# Tuning a nanobody against a SWIM zinc finger protein

The target is a bacterial SWIM zinc finger family protein, possibly just one domain of it.

Target sequence: MPAFTPEQIASLAPDAASLKAANGLTNPGKWPLLHASEQALWGHCQGSGKTPYQTAVELHEPAFKCTCPSRKFPCKHGLALLLLHAQRSELFTPAEAPD

Starting nanobody, numbered sequentially along the chain: QVQLVESGGGLVQAGGSLRLSCAASGATSSLLAMTWFRQAPGKEREFVAAVYWSDGSTTYLPSVKGRFTISRDNAKNTVYLQMSSLKPEDTAVYYCGGWAEVPSWSGGYALYWGQGTQVTVSS

All structures and binding effects here are predicted rather than measured, and may be mistaken.

## Trial 1

Q: What happens when the nanobody's CDR3 loop takes tyrosine 109 to threonine and leucine 111 to methionine?

A: The variant scores far below the reference (the best design so far, here the starting one) and has no reliable pose. Tyr109 normally rests against the target's Phe64, Phe73 and Pro74 and hydrogen-bonds to the Phe64 and Cys75 backbones, while Leu111 only grazes the target. Losing the ring is the likelier cause, though the mutations are not separated.

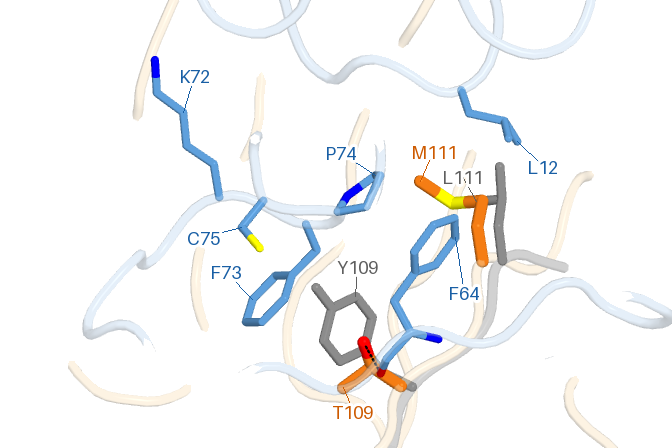
Tyrosine 109 to threonine and leucine 111 to methionine near the target's Leu12, Phe64 and Phe73, with old side chains gray, new ones orange and target residues blue. The close-ups each come from a single predicted structure, whose polar contacts are dashed; the text goes by what most predictions agree on, which may be fewer bonds.

## Trial 2

Q: What about alanine 110 to arginine, also in CDR3?

A: This scores above the reference and replaces it. Alanine touched only the target's Ala63. Arginine keeps that contact and reaches the target's Glu61, lying against it and forming a salt bridge. A long, positive side chain appears to suit this acidic neighbor.

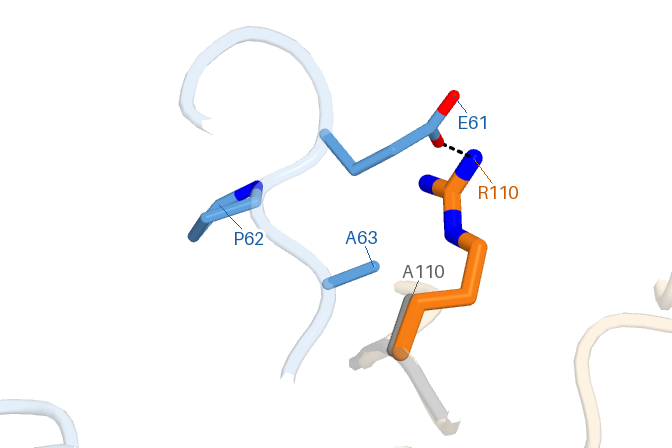
Alanine 110 to arginine beside the target's Glu61, Pro62 and Ala63.

## Trial 3

Q: How do glycine 108 to valine and tyrosine 109 to phenylalanine fare in CDR3?

A: They score far below the reference, with no dependable pose. Phenylalanine keeps the ring but lacks the hydroxyl that presumably bonds to the target's Cys75 backbone. Valine adds bulk where glycine skimmed the target's Phe64 and Lys65, and may strain the loop. Either could be responsible.

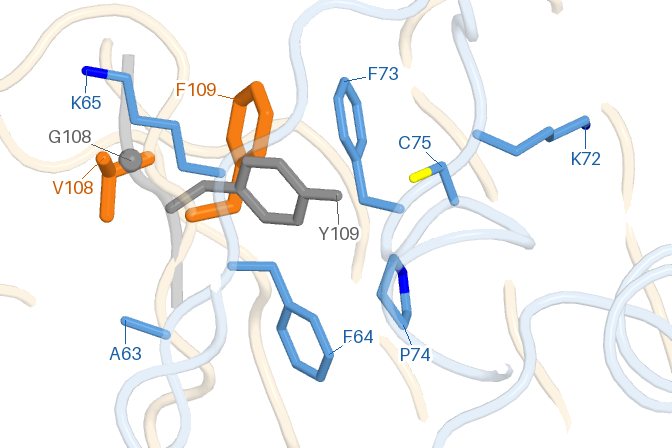
Glycine 108 to valine and tyrosine 109 to phenylalanine near the target's Phe64, Lys65 and Cys75.

## Trial 4

Q: What comes of alanine 33 to leucine in CDR1, with serine 106 to proline in CDR3?

A: The pair scores above the reference, and both mutations carry forward. Leucine offers more hydrophobic surface to the target's Phe73, which alanine already touched. Proline keeps the backbone hydrogen bond to the target's Lys65 and may stiffen the loop. The credit cannot be divided.

Elsewhere, the nanobody's Tyr52 gains a hydrogen bond to the target's Arg71 backbone, while its Phe47 leaves the target's Pro14 and its Trp99 loses a bond to the Phe73 backbone.

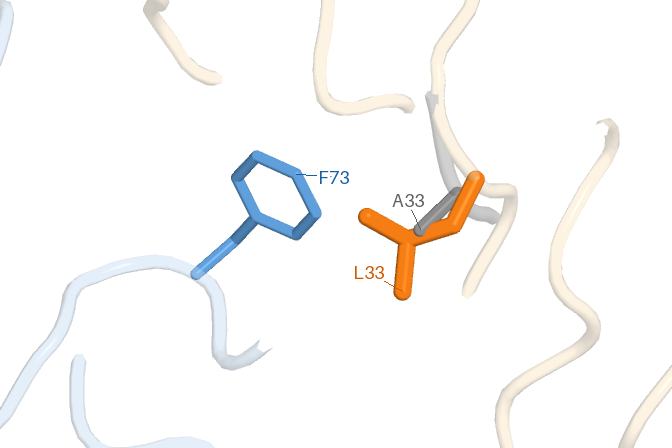
Alanine 33 to leucine beside the target's Phe73.

## Trial 5

Q: What if CDR2 takes tyrosine 52 to arginine, while CDR3 takes proline 106 to phenylalanine and leucine 111 to serine?

A: The result scores far below the reference, and its placement is uncertain. Tyr52 lay against the target's Arg71 and Phe73, so arginine would put like charges close together. Phenylalanine also gives up proline's rigidity, while Leu111 had little contact to lose. No mutation can be singled out.

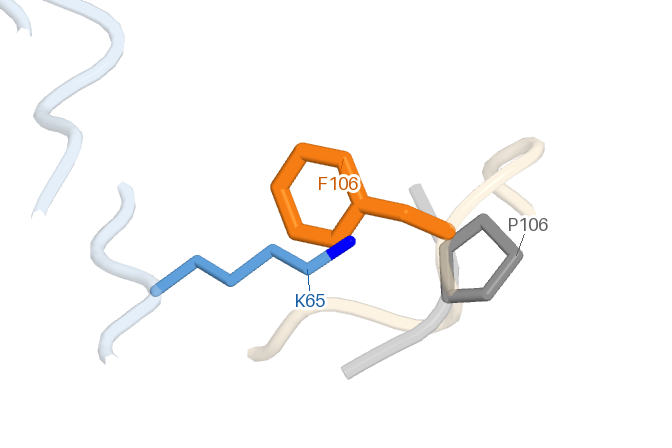
Proline 106 to phenylalanine near the target's Lys65, overlaid on the earlier pose.

## Trial 6

Q: Where do proline 106 to glycine and arginine 110 to serine leave the design?

A: They leave it scoring far below the reference. Gly106 still makes the backbone bond to the target's Lys65. Ser110 touches the target's Ala63 and hydrogen-bonds to Glu61 and the Pro62 backbone, but the salt bridge is gone. The new bonds apparently cannot offset the lost charge pairing, a floppier loop, or both.

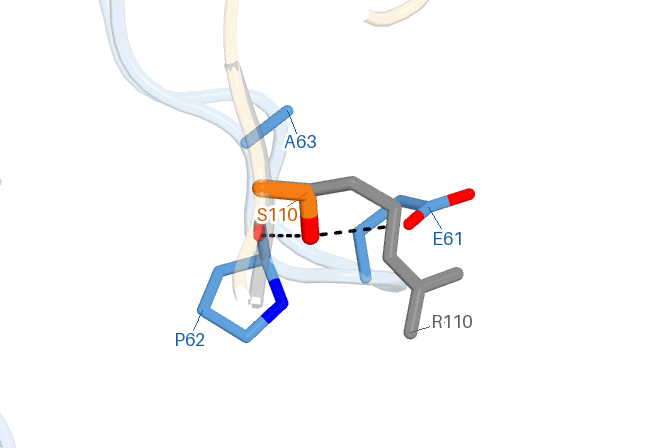
Arginine 110 to serine beside the target's Glu61, Pro62 and Ala63.

## Trial 7

Q: What is the effect of leucine 33 to phenylalanine plus tyrosine 109 to arginine?

A: This combination scores far below the reference and yields no trustworthy pose. Arginine would bring a charge to the nonpolar patch Tyr109 covered, formed by the target's Phe64, Phe73 and Pro74. A ring at nanobody position 33 might also crowd Phe73, where leucine fitted.

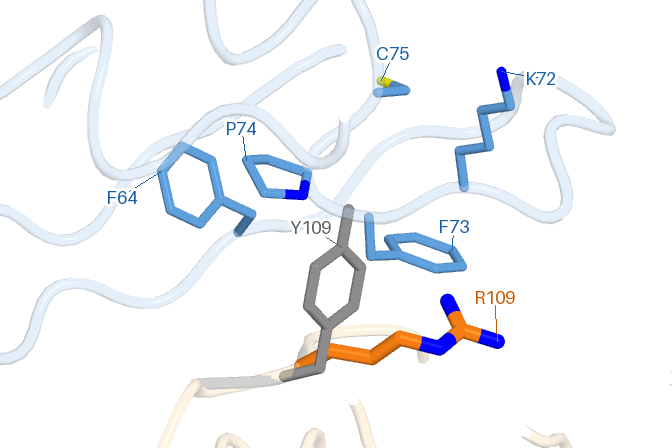
Tyrosine 109 to arginine near the target's Phe64, Phe73 and Pro74.

## Trial 8

Q: How about aspartate 55 to methionine and threonine 59 to serine in CDR2, with valine 102 to isoleucine in CDR3?

A: Scoring above the reference, this variant takes its place. Ser59 hydrogen-bonds to the target's Pro14 backbone and touches Asp15, where threonine had no lasting contact. Met55 gives up aspartate's salt bridge to the target's Arg71, so that bridge seems dispensable. Ile102, like valine, only brushes the target's Ala63.

The nanobody's Phe47 returns to the target's Pro14, its Trp99 reaches Leu12, and its Tyr52 loses the Arg71 bond. Closer contact around Pro14 may explain the gain, but no mutation is tested alone.

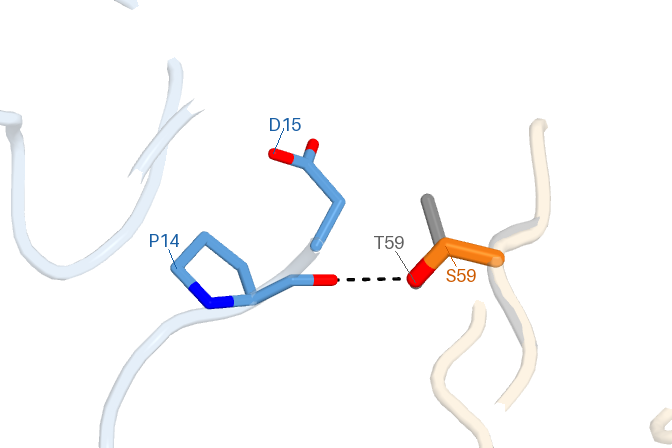
Threonine 59 to serine near the target's Pro14 and Asp15, with the old nanobody overlaid on the new pose.

## Trial 9

Q: What do tyrosine 52 to asparagine and serine 54 to glycine do in CDR2?

A: They score far below the reference. Tyrosine rested on the target's Lys72 and Phe73, whereas asparagine makes no lasting contact, and neither does serine or glycine at 54. The nanobody also loses Ser59's bond to the target's Pro14 and Trp99's contact with Leu12.

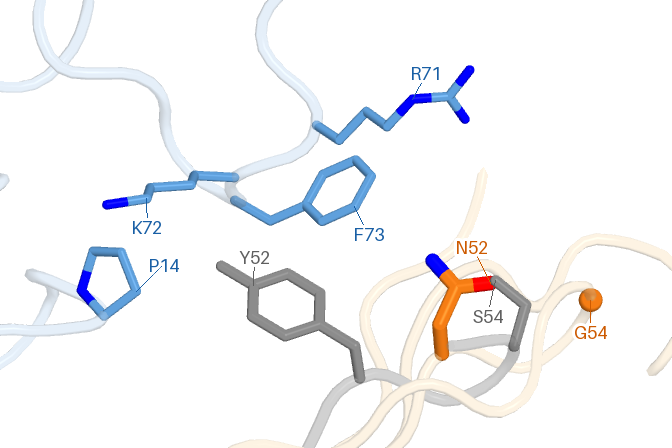
Tyrosine 52 to asparagine and serine 54 to glycine near the target's Arg71, Lys72 and Phe73.

## Trial 10

Q: And leucine 32 to tyrosine in CDR1, paired with arginine 110 to serine?

A: The score falls far below the reference, and no convincing pose emerges. Serine again removes the charge that paired with the target's Glu61, while tyrosine may be too large for leucine's place against the target's Phe73. Both Ser110 variants fare poorly, though each carries another mutation.

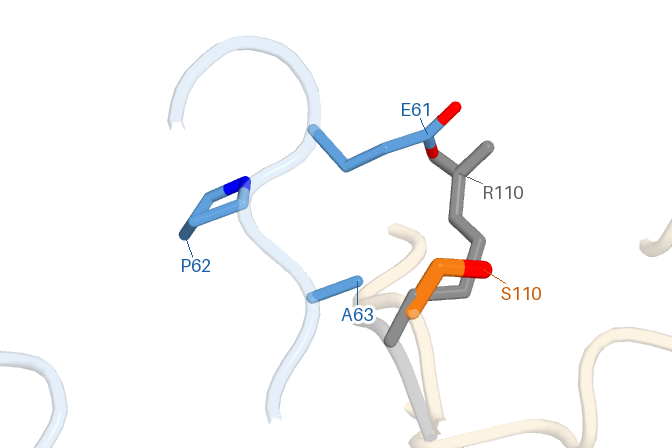
Arginine 110 to serine near the target's Glu61 and Ala63.

## Trial 11

Q: What does tyrosine 52 to asparagine do alone?

A: It scores far below the reference, so this mutation is enough to account for trial 9. Contact with the target's Lys72 and Phe73 disappears again, as do the nanobody's Ser59 bond to Pro14 and Trp99 contact with Leu12. Trp99 regains its bond to the Phe73 backbone, but the missing ring seems to matter more.

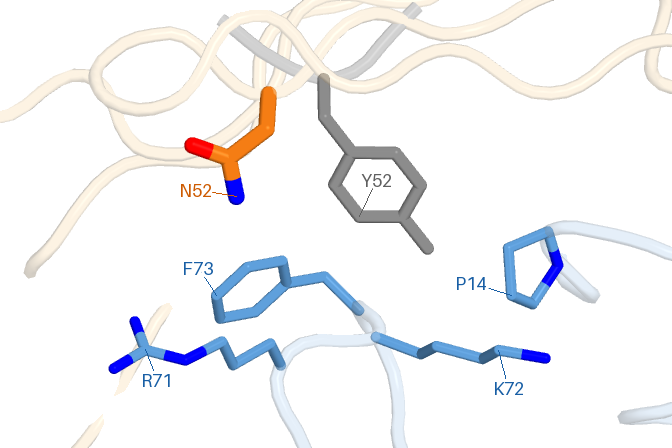
Tyrosine 52 to asparagine near the target's Pro14, Lys72 and Phe73.

## Trial 12

Q: What follows from leucine 32 to isoleucine in CDR1, with tryptophan 105 to methionine and proline 106 to valine in CDR3?

A: The trio scores far below the reference, without a reliable pose. Trp105 spread across the target's strand residues Ala56, Ala63, Phe64 and Lys65, an area slender methionine probably cannot cover. Reshaping the nanobody's contact with the target's Phe73 at position 32, or losing the rigid proline, could contribute.

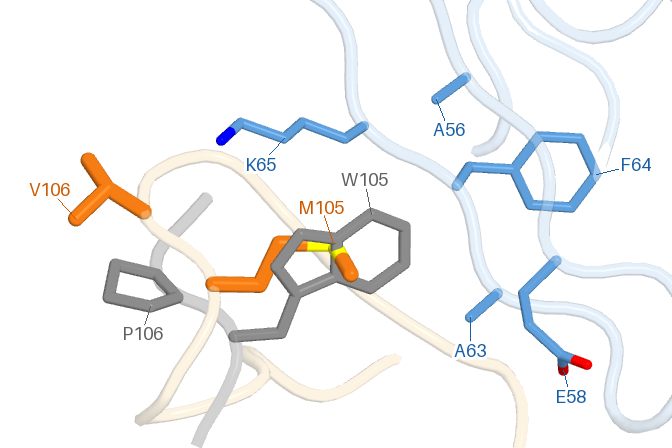
Tryptophan 105 to methionine and proline 106 to valine near the target's Ala56, Phe64 and Lys65.

## Trial 13

Q: How does the nanobody respond to tyrosine 52 to alanine and glycine 108 to glutamate?

A: It scores far below the reference and cannot be placed with confidence. Alanine removes the ring that met the target's Lys72 and Phe73, which fits trial 11. Glutamate could in principle pair with the target's Lys65, but glycine's position may leave it no room.

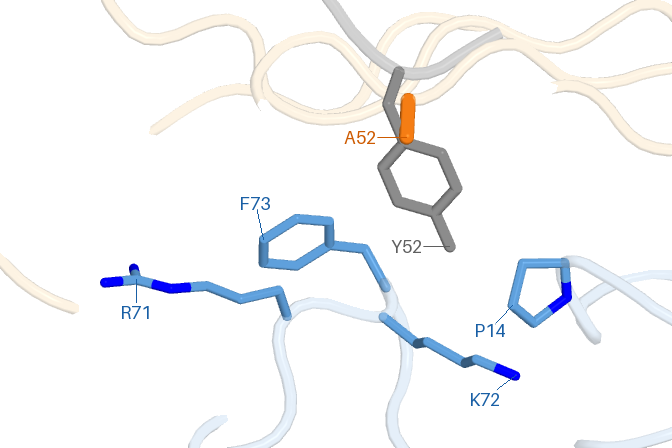
Tyrosine 52 to alanine near the target's Lys72 and Phe73, overlaid on the earlier pose.

## Trial 14

Q: What about glutamate 101 to proline and leucine 111 to isoleucine, both in CDR3?

A: Together they score above the reference and become part of it. The contacts do not explain why. Position 101 has no stable target contact before or after, Ile111 grazes the target's Pro62, and the nanobody's Trp99 loses its contact with the target's Leu12. Proline may help hold the loop in shape.

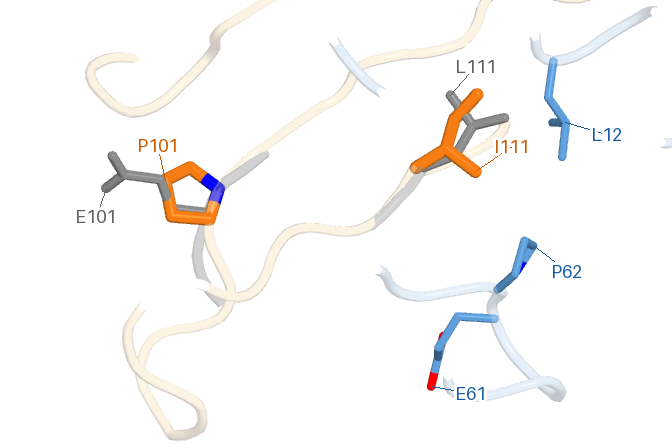
Glutamate 101 to proline and leucine 111 to isoleucine near the target's Leu12, Glu61 and Pro62.

## Trial 15

Q: What happens with tryptophan 99 to phenylalanine and isoleucine 111 to methionine in CDR3?

A: The variant scores far below the reference, with no dependable pose. Trp99 shared the target's Phe64, Phe73 and Pro74 with the nanobody's Tyr109, and a smaller ring may leave a gap. Position 111 is peripheral, but methionine there also featured in trial 1 and cannot be cleared.

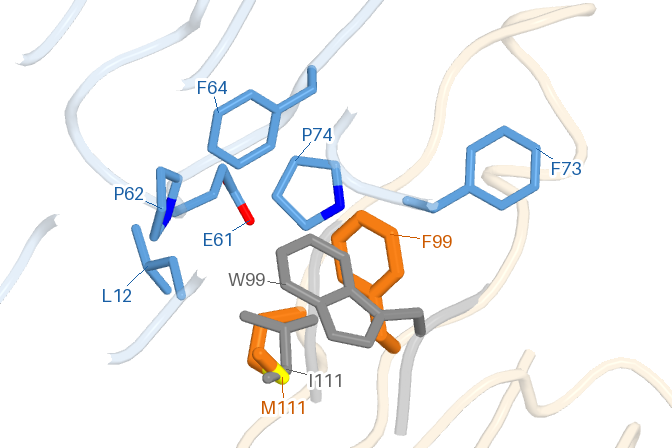
Tryptophan 99 to phenylalanine and isoleucine 111 to methionine near the target's Pro62, Phe64 and Phe73.

## Trial 16

Q: How do leucine 33 to isoleucine, isoleucine 102 to tryptophan and glycine 108 to lysine fare?

A: Their score lands far below the reference, and the pose is uncertain. Ile33 shifts the branching of a side chain that met the target's Phe73. The other two add bulk where contact was faint, and Lys108 would bring positive charge near the target's Lys65. Any of them might be the cause.

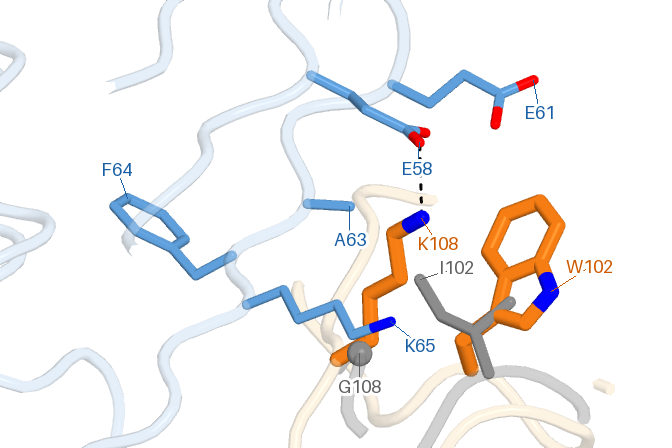
Isoleucine 102 to tryptophan and glycine 108 to lysine near the target's Ala63, Phe64 and Lys65.

## Trial 17

Q: What if CDR2 takes serine 59 to glutamate, and CDR3 takes tryptophan 105 to leucine and glycine 107 to alanine?

A: This scores far below the reference. Glu59 loses serine's bond to the target's Pro14 and sits by the like-charged Asp15. Leu105 touches only the target's Lys65, abandoning Ala56, Glu58, Ala63 and Phe64. Ala107 now rests on Lys65 too, but the nanobody's Pro106 loses its bond there. Repulsion and lost coverage probably both count.

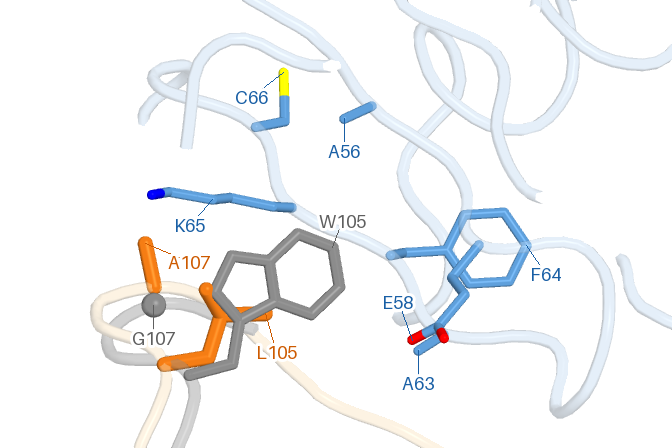
Tryptophan 105 to leucine and glycine 107 to alanine near the target's Ala56, Phe64 and Lys65.

## Trial 18

Q: What comes of tyrosine 52 to tryptophan with isoleucine 102 to leucine?

A: The pair scores far below the reference. Trp52 hydrogen-bonds to the target's Arg71 backbone but no longer lies against Phe73, while Leu102 only skims the target's Glu61 and Ala63. This suggests that meeting Phe73 matters more than simply being aromatic.

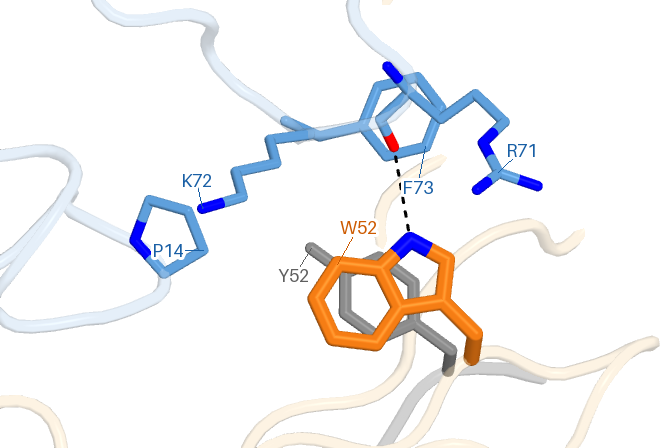
Tyrosine 52 to tryptophan near the target's Arg71, Lys72 and Phe73.

## Trial 19

Q: How about tyrosine 52 to phenylalanine, tyrosine 109 to aspartate and arginine 110 to lysine?

A: This set scores far below the reference and has no trustworthy pose. Phe52 keeps a ring for the target's Phe73, and Lys110 keeps a charge for the target's Glu61. Asp109, replacing a ring with a charge at the nonpolar patch, is the likeliest cause, though it is not isolated.

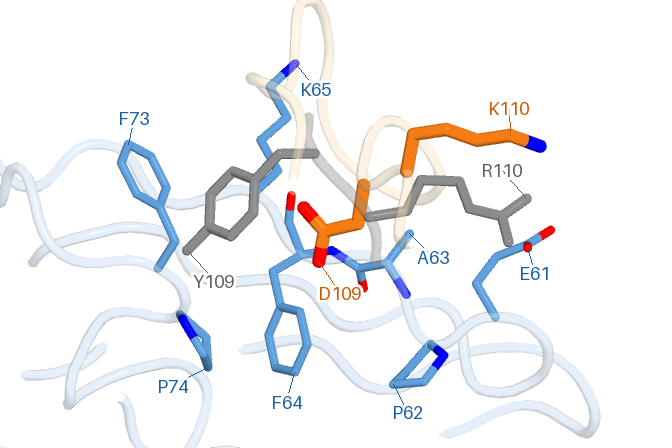
Tyrosine 109 to aspartate and arginine 110 to lysine near the target's Glu61, Phe64 and Phe73, overlaid on the earlier pose.

## What this target wants

The best design comes from trial 14 and scores far above the start, with a confidently predicted interface. It carries Leu33, Met55, Ser59, Pro101, Ile102, Pro106, Arg110 and Ile111.

Final sequence: QVQLVESGGGLVQAGGSLRLSCAASGATSSLLLMTWFRQAPGKEREFVAAVYWSMGSTSYLPSVKGRFTISRDNAKNTVYLQMSSLKPEDTAVYYCGGWAPIPSWPGGYRIYWGQGTQVTVSS

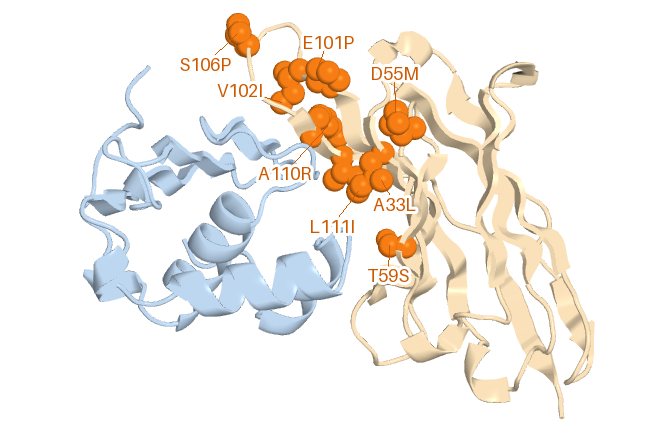
The final complex, with the target pale blue, the nanobody pale orange and its mutated side chains as orange spheres.

The predictions favor a hydrophobic grip around the target's Phe73, made by the nanobody's Leu32, Leu33, Tyr52, Trp99 and Tyr109. The last two also cover the target's Phe64 and Pro74, while the nanobody's broad Trp105 spans the neighboring strands.

Around this core, they favor nanobody residues matched to their surroundings: arginine at 110 for the target's Glu61, a small, uncharged serine at 59 for the Pro14 backbone, proline at 106 beside Lys65, and glycine at 108. The framework's Phe47 adds contact with the target's Ser11 and Pro14.

They disfavor replacing the nanobody's aromatics at 52, 99, 105 and 109, adding a side chain at 108, or placing an acid beside the target's Asp15. Only the benefit of Arg110 and the cost of Asn52 rest on single mutations, and the other preferences are inferred from combinations.